# Designing a minibinder for a HicB-like antitoxin

How can a small helical protein hold on to a surface that mixes greasy side chains with polar ones? Covering hydrophobic groups is usually rewarding, but a polar group taken out of water needs a new hydrogen-bond partner. The site considered here poses that problem across a helix, a strand and neighbouring loops. It belongs to a HicB-like antitoxin domain-containing protein from Providencia.

Target sequence: MFTYPVKLEKDKATGMYVASCRDLPLMNSVGDSIQCTLQESIHGLVTAVSIEIDEGRTIPSGSKIKNGEYAIPLPEWVATKASLHNAMIESGLQNTE

Starting binder, 75 residues: MSAKELKEKARKELYEELSELLEDEELVERGVDFLMVLIEAQENEEQIEELVKETIEDIRNNPEFRKKLKEQLSQ

Predicted structure:
């Protein structure tokens, strides 16, 4: 459910990899290797989800993985928080302080 | 080769590569477990193969990757 498609692009000028997620546009991570960049993508997804929760927006399910994308799962504690948040929105209950 | 078989093969390959980099068998096993996290998350056979290939290239040919990996395992 909360496993997201992450695309890597290599910046030819710097040799760095840039990761992005079409389901969570706020996610962006950069690194000097594929493994490192994908590991940082986990942190980027957590940050993006946290911002969406704070803004009161529904956390989307991950889209199906397309060619060239990597499957990056949310940590379980974040996925649980996102699920609870979405359920509160759907029921008309929002945590507004 | 199935995704499951590719992951099993990847674990063996990473163990061999890290055994040449790291001196301690326990560190080798921890390194393999660490690197396998994202590989295990993949379901697409092509992405498993690509991620494994690129990971091995980094172990062999990327000094910054090796440095970061050793730092990670020291925690």
């Amino acid at each position: 459910m909360f496993t997201y498609p992450v695309k890597l692009e290599k910046d030819k000028a710097t040799g760095m990899y840039v990761a992005s997620c079409r389901d969570l546009p706020l996610m962006n991570s950069v690194g000097d290797s594929i493994q490192c960049t994908l590991q940082e993508s986990i942190h980027g997804l957590v940050t993006a989800v946290s911002i969406e929760i704070d803004e009161g927006r529904t956390i989307p399910s991950g889209s199906k993985i397309k060619n060239g994308e990597y499957a990056i799962p949310l940590p379980e504690w974040v996925a649980t928080k996102a699920s609870l948040h979405n359920a509160m929105i759907e029921s008309g209950l929002q945590n507004t302080e | 080769m199935s995704a499951k078989e590719l992951k099993e093969k990847a674990r063996k390959e990473l163990y061999e590569e890290l055994s040449e980099l790291l001196e301690d068998e326990e560190l080798v096993e921890r390194g393999v477990d660490f690197l396998m996290v994202l590989i295990e998350a993949q379901e697409n056979e092509e992405q498993i193969e690509e991620l494994v290939k690129e990971t091995i290239e980094d172990i062999r040919n990327n000094p910054e990757f090796r440095k970061k990996l050793k730092e990670q395992l020291s925690q």

All structures and binding changes here are computed, and none was measured in the lab.

At the start, the binder's second helix lies against target Q35, L38, Q39 and P73, and its loop residue Q42 meets the strand at target Y70 and A71. The third helix runs past target I34, Q35 and G68 to Y70, while the fourth reaches target D32, Q35 and C36. Each step edits the binder and is compared with the working design, the best one so far.

## I39T and L51R

Do I39T and L51R confer improved recognition of the target? No, predicted recognition worsens sharply.

Binder I39, in the second helix, only grazed target Q35, while L51, in the third, rested against target Y70. The variant cannot be placed reliably on the target. A long, charged arginine may suit that aromatic neighbour poorly, but the threonine could also be responsible. The starting binder remains the working design.

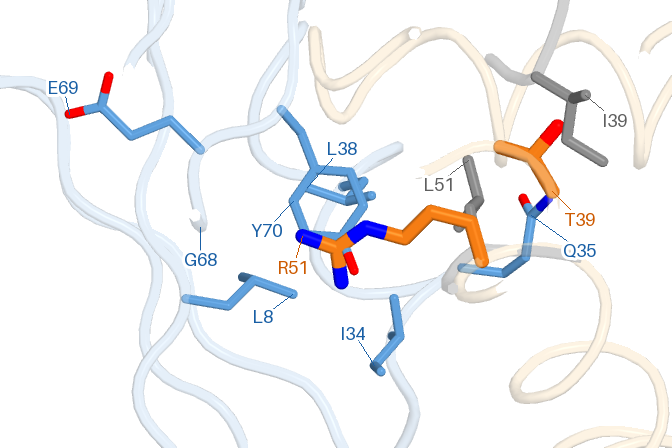
L51R and I39T laid onto the earlier design's pose near target I34, Q35, L38 and Y70, with old side chains gray, new ones orange and target residues blue. Here and below, any dashes link polar atoms that lie close in one sampled model; some don't hold up in repeat predictions, and the text doesn't count them.

## L38I and F65Y

How would you characterise the outcome of L38I with F65Y? Predicted binding improves.

Leucine at binder position 38, in the second helix, lay against target L38 and Q39. Isoleucine also reaches target I42 and I72, covering more hydrophobic surface. In the fourth helix, F65 leaned on target Q35 and C36, whereas tyrosine only brushes Q35. An unfavourable approach between binder E64 and target D32 disappears, as does a hydrogen bond from binder T55 to target Q35. Neither edit can take sole credit, and both enter the working design.

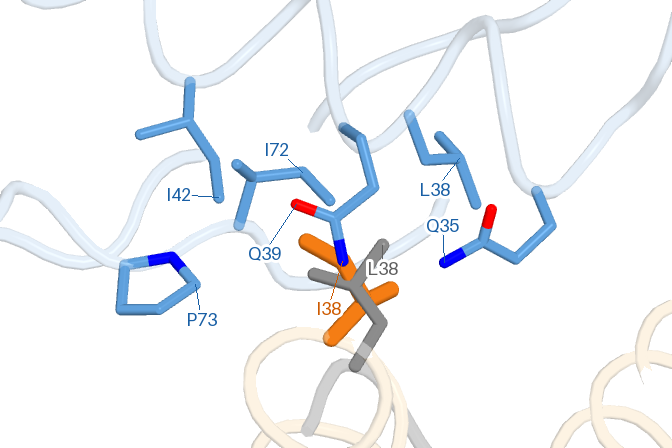
L38I beside target L38, Q39, I42 and I72.

## K68D

True or false: the K68D variant and the working design bind about equally? True, according to the prediction.

Binder K68, in the fourth helix, formed a salt bridge with target D32 at the start, but in the working design it merely skims target C36. Aspartate makes no lasting contact. With so little to lose, even a charge reversal seems harmless. The edit is not kept.

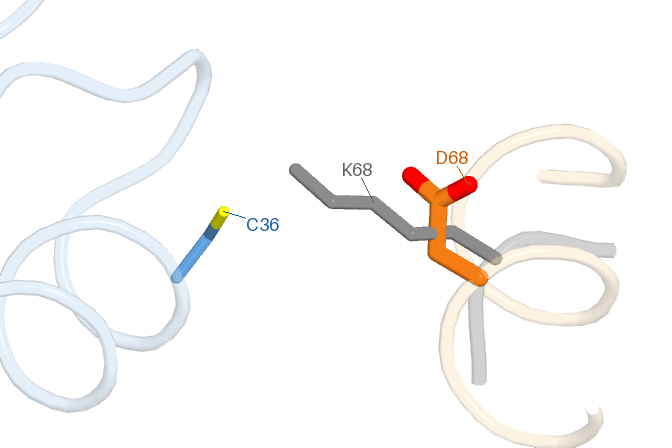
K68D near target C36.

## F34M and Q42N

Is the variant with F34M and Q42N a poorer binder? No, it is predicted to be equivalent.

Methionine gives up the packing and backbone hydrogen bond that binder F34, in the second helix, made with target Q39, although binder V37 now meets target P73. In the loop, asparagine does what glutamine did, lying against target Y70 and A71 and hydrogen-bonding to the A71 backbone. The shorter amide apparently suffices. The working design stays.

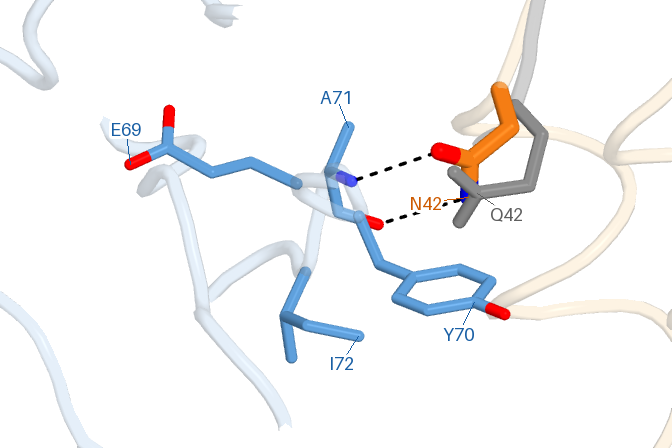
Q42N alongside target Y70 and A71.

## F34W and I38P

Do F34W and I38P improve recognition? No, predicted recognition is essentially unaffected.

Tryptophan keeps binder position 34 against target Q39 and adds a hydrogen bond to it. Proline at binder position 38 still meets target L38 and Q39 but loses I42 and I72. Since proline also tends to disturb helices, this tolerance is surprising. A gain may offset a loss, though the pair cannot establish that. Neither edit is adopted.

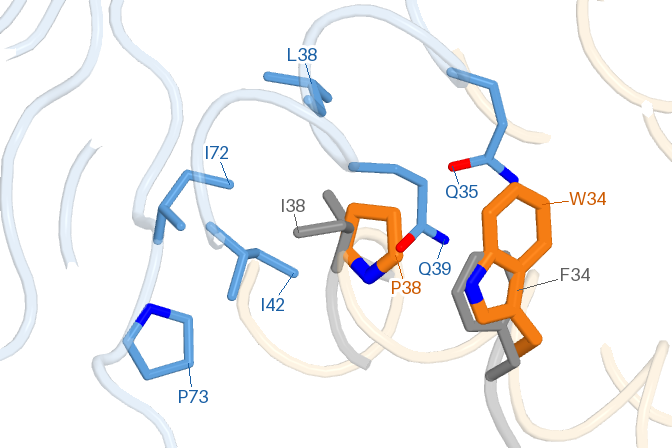
I38P and F34W near target L38, Q39, I42 and I72.

## Q42Y

What does Q42Y do to binding? Predicted binding is severely impaired.

Binder Q42 fitted against target Y70 and A71 and bonded to the A71 backbone. With tyrosine, no dependable complex emerges. Since asparagine preserved these contacts, a reasonable inference is that the strand accepts a slim amide but cannot accommodate a large ring in its place. Glutamine stays.

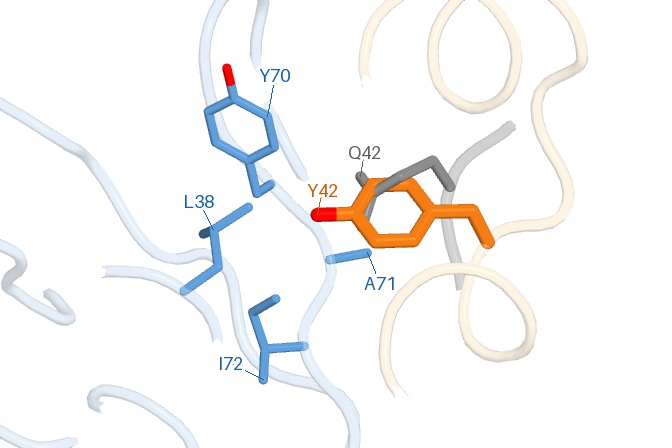
Q42Y near target L38, Y70, A71 and I72.

## I38G

Is it true that the I38G variant binds about as well as the working design? No, it is predicted to bind far worse.

Glycine removes the side chain that covered target L38, Q39, I42 and I72, and the binder's placement becomes uncertain. Even proline offered a ring of carbons to part of this patch. Glycine probably leaves a gap, and its flexibility may loosen the helix too. The edit is dropped.

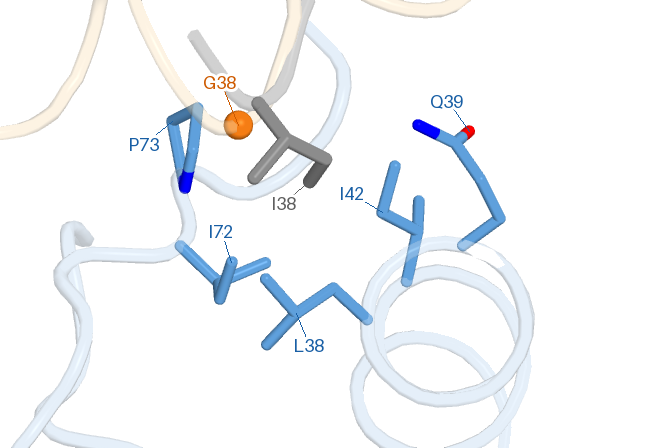
I38G opposite target L38, Q39, I42 and I72.

## Q47E and K68F

Do Q47E and K68F make a poorer binder? Yes, the prediction is poorer.

Binder Q47, in the third helix, hydrogen-bonded to the backbone of target E69. Glutamate bonds to the backbone of target G68 instead and touches Y70. Phenylalanine at binder position 68 settles against target C36, which lysine hardly reached. A negative charge near target E69 might be costly, but the contacts do not reveal which edit hurts. Both are discarded.

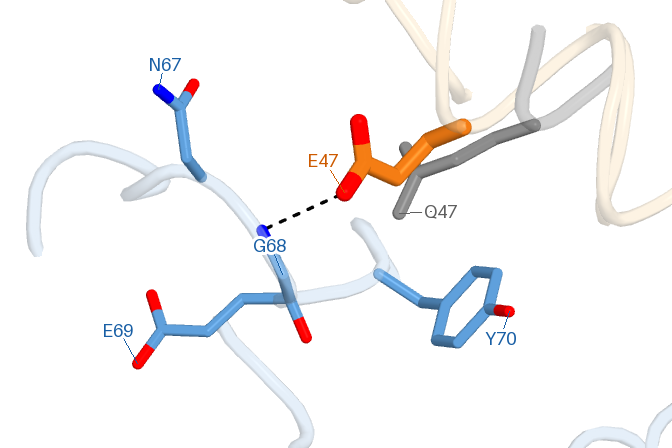
Q47E beside target G68, E69 and Y70.

## F34H and Q47E

Is recognition better with F34H and Q47E? No, it is predicted to stay about the same.

Histidine preserves the packing and backbone hydrogen bond between binder position 34 and target Q39. Glutamate at binder position 47 again trades the backbone of target E69 for that of G68. Its tolerance here weakens the charge explanation and casts suspicion on K68F in the previous step, without proving the case. The working design is unchanged.

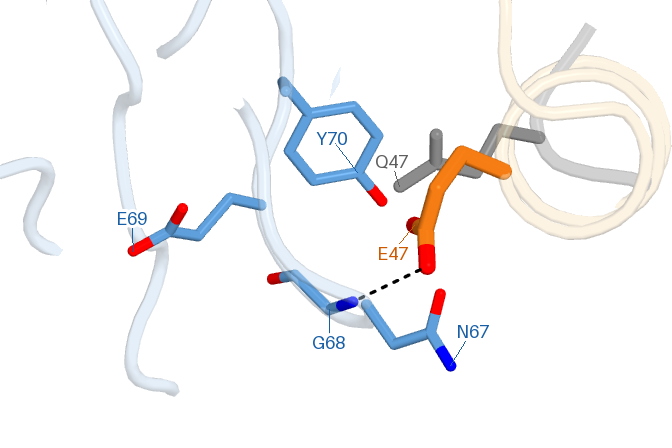
Q47E near target N67, G68 and E69.

## E54F and T55V

How does binding respond to E54F with T55V? It is predicted to be impaired.

These neighbours in the binder's third helix face the start of the target helix. Phenylalanine touches target I34 as glutamate did, and valine touches target Q35 as threonine did. The contacts therefore do not explain the decline, though both edits remove polar groups from a spot that may need them. Neither is kept.

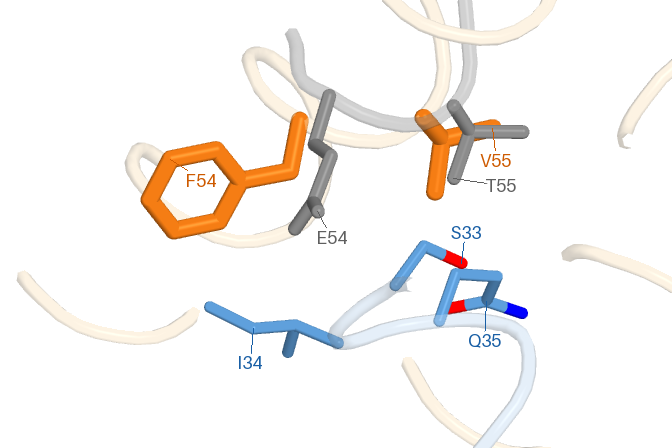
E54F and T55V facing target S33, I34 and Q35.

## I38L and E54D

True or false: I38L with E54D leaves binding about equal? False, the variant is predicted to bind better.

Leucine returns to binder position 38 and covers the same target residues as isoleucine. At binder position 54, glutamate simply lay against target I34. The shorter aspartate also touches target S33 and hydrogen-bonds to the backbone of I34 and Q35.

The first turn of a helix exposes backbone NH groups, and a short oxygen-bearing side chain can cap them. That is a plausible source of the gain, although the edits came together. Both join the working design.

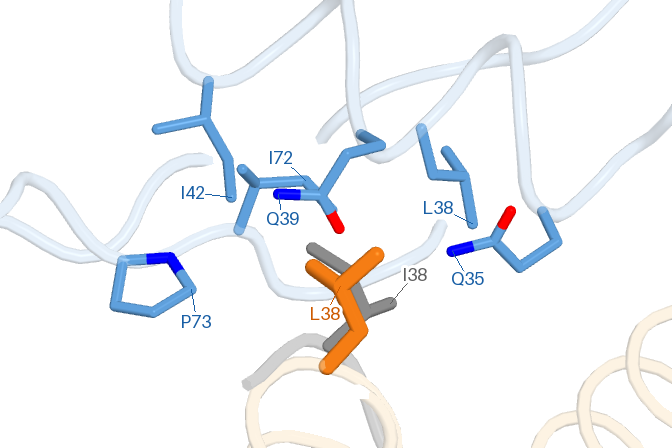
I38L against target L38, Q39, I42 and I72.

## F34I and A41G

Is the F34I and A41G variant a poorer binder? Yes, it is modelled as poorer.

Isoleucine at binder position 34 loses touch with target Q39. Further along the second helix, A41 rested on target P73, whereas glycine only grazes target A71. Methionine lost the Q39 contact earlier without evident cost, so the missing alanine methyl group is the likelier, though unproven, cause. Both edits are set aside.

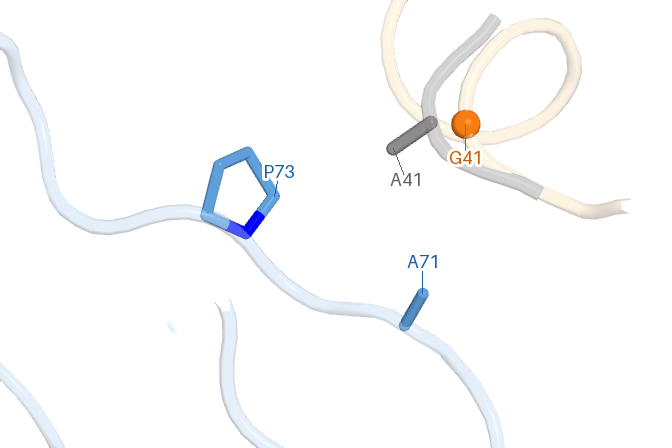
A41G near target A71 and P73.

## L51I and Y65W

Do L51I and Y65W improve recognition? No, predicted recognition worsens.

Binder L51 now lies against target Q35, and isoleucine shifts that contact to target L38 and Y70. Binder Y65 has come to hydrogen-bond with target Q35 and rest on Q35 and C36; tryptophan keeps the bond but loses C36. Elsewhere, binder L38 leaves target I42 and binder Q42 leaves target Y70. The new shapes may unsettle the wider fit, and neither is retained.

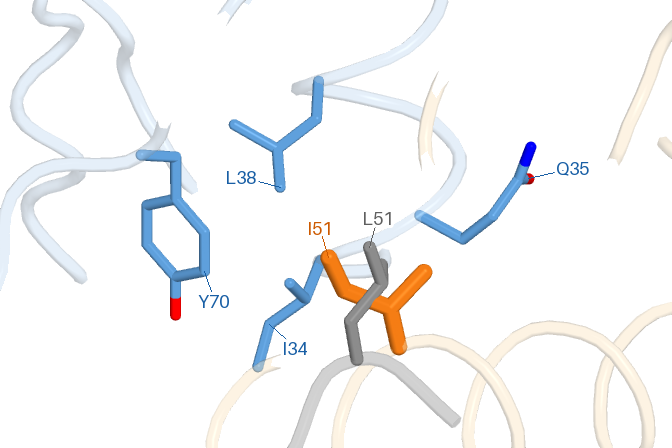
L51I among target I34, Q35, L38 and Y70.

## L51W and N62D

What is the outcome of L51W with N62D? Predicted binding is greatly impaired.

Where binder L51 touched target Q35, tryptophan spreads across I34, Q35, L38 and Y70 and hydrogen-bonds to Q35. However, binder D54 loses its bond to the target Q35 backbone, suggesting that the ring displaces the cap. Binder loop residue N62 just reached target D32, and aspartate, perhaps repelled, makes no persistent contact. Broader local contact need not mean a better interface. Both edits are dropped.

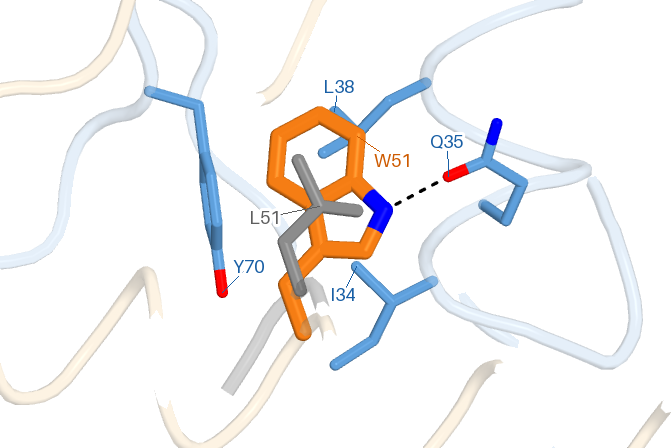
L51W among target I34, Q35, L38 and Y70.

## D54H and D58Y

Is it true that D54H with D58Y matches the working design? No, the variant is predicted to bind much worse.

Histidine at binder position 54 still touches target I34 but forfeits the backbone hydrogen bonds. One turn along, tyrosine replaces binder D58's bond to target S33 with one to D32 and covers target S33, Q35 and C36. Binder Y65 loses its packing against target Q35 and C36. The rings seem to dismantle the cap and crowd a neighbour, so the aspartates stay.

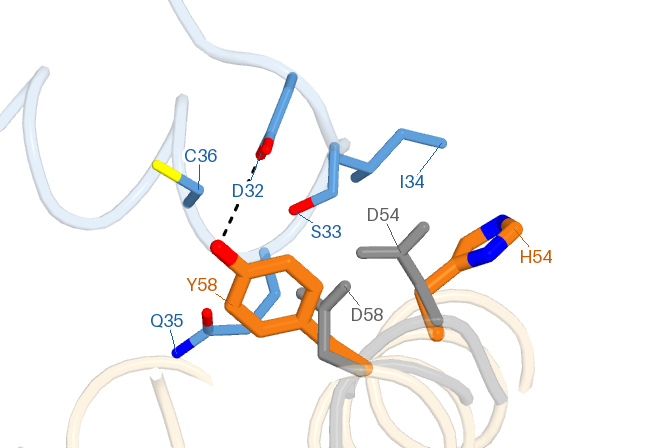
D58Y and D54H around target D32, S33, I34, Q35 and C36.

## A41V and Q42E

Do A41V and Q42E give a poorer binder? Yes, a far poorer one in the prediction.

Binder A41 sat against target P73 and Q42 against target Y70 and A71, but the variant has no trustworthy placement. Valine may be too bulky, and glutamate, unlike either amide, cannot donate a hydrogen bond to a backbone carbonyl. Either could be responsible, and neither is carried forward.

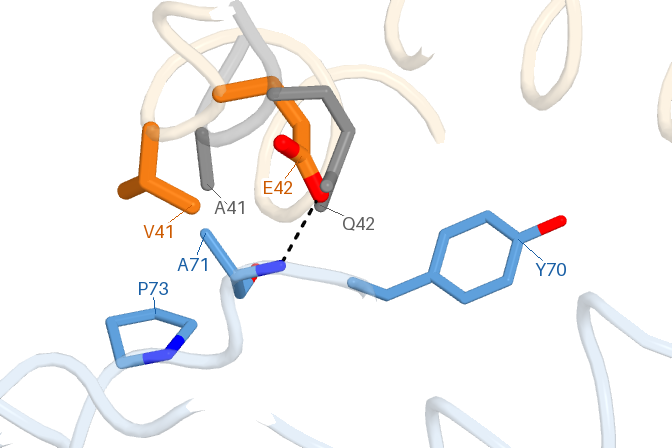
Q42E and A41V near target Y70, A71 and P73.

## D54S

Does D54S confer improved recognition? Yes, predicted recognition improves.

Serine at binder position 54 keeps aspartate's hydrogen bonds to the backbone of target I34 and Q35 and still touches I34, though no longer S33. Binder Q47 loses a bond to the target G68 backbone. This edit stands alone, so the gain is its own, although no new contact explains it. Perhaps a small, neutral hydroxyl caps the helix while being cheaper to remove from water. S54 enters the working design.

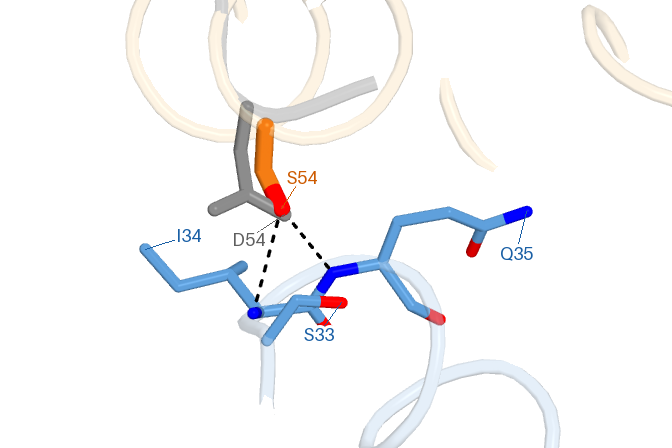
D54S at target S33, I34 and Q35.

## L38H and S54D

How would you characterise L38H with S54D? Predicted binding is impaired.

Histidine at binder position 38 still meets target L38 and I42 and hydrogen-bonds to Q39, but loses I72. Aspartate at binder position 54 bonds to the backbone of target I34 but not Q35. Binder A41 also leaves target P73, and binder D58 and Y65 lose their hydrogen bonds. Undoing the serine probably contributes, so the cost of a polar ring on the hydrophobic patch remains uncertain. Neither edit is kept.

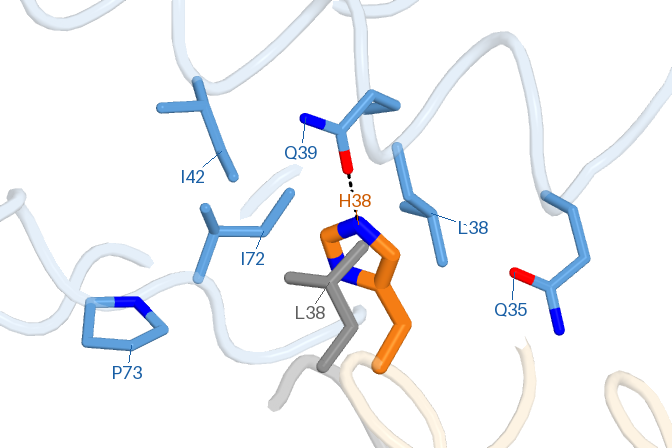
L38H beside target L38, Q39, I42 and I72.

## What this target wants from a binder

The best design is the one made by D54S. It differs from the start by E54S and F65Y, and is predicted to bind far better, with a confidently modelled interface.

Final sequence: MSAKELKEKARKELYEELSELLEDEELVERGVDFLMVLIEAQENEEQIEELVKSTIEDIRNNPEYRKKLKEQLSQ

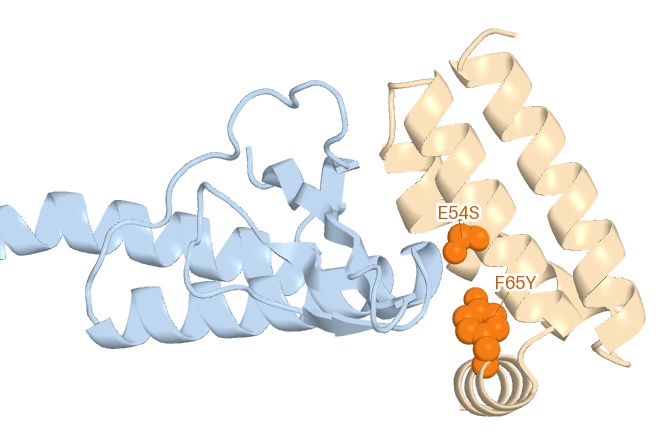
The whole final complex, with the target pale blue, the binder pale orange and the side chains that differ from the start as orange spheres.

The predictions favor leucine or isoleucine at binder position 38, covering target L38, Q39, I42 and I72. They favor a small alanine at binder position 41 against target P73, and an amide at 42 to bond with the target A71 backbone.

At the start of the target helix, they favor a short hydrogen-bonding side chain at binder position 54, with serine best among those tried. Around it, binder D58 bonds to target S33, binder L51 and T55 rest on target Q35, and binder Y65 bonds to Q35 while touching C36. Binder positions 34 and 47 appear more forgiving, and 68 tolerates a charge reversal.

The clearest things to avoid are glycine at binder position 38 and tyrosine at 42. Paired edits also argue, less directly, against resizing binder A41, putting a charge at 42, replacing L51, or placing aromatic rings at 54 and 58.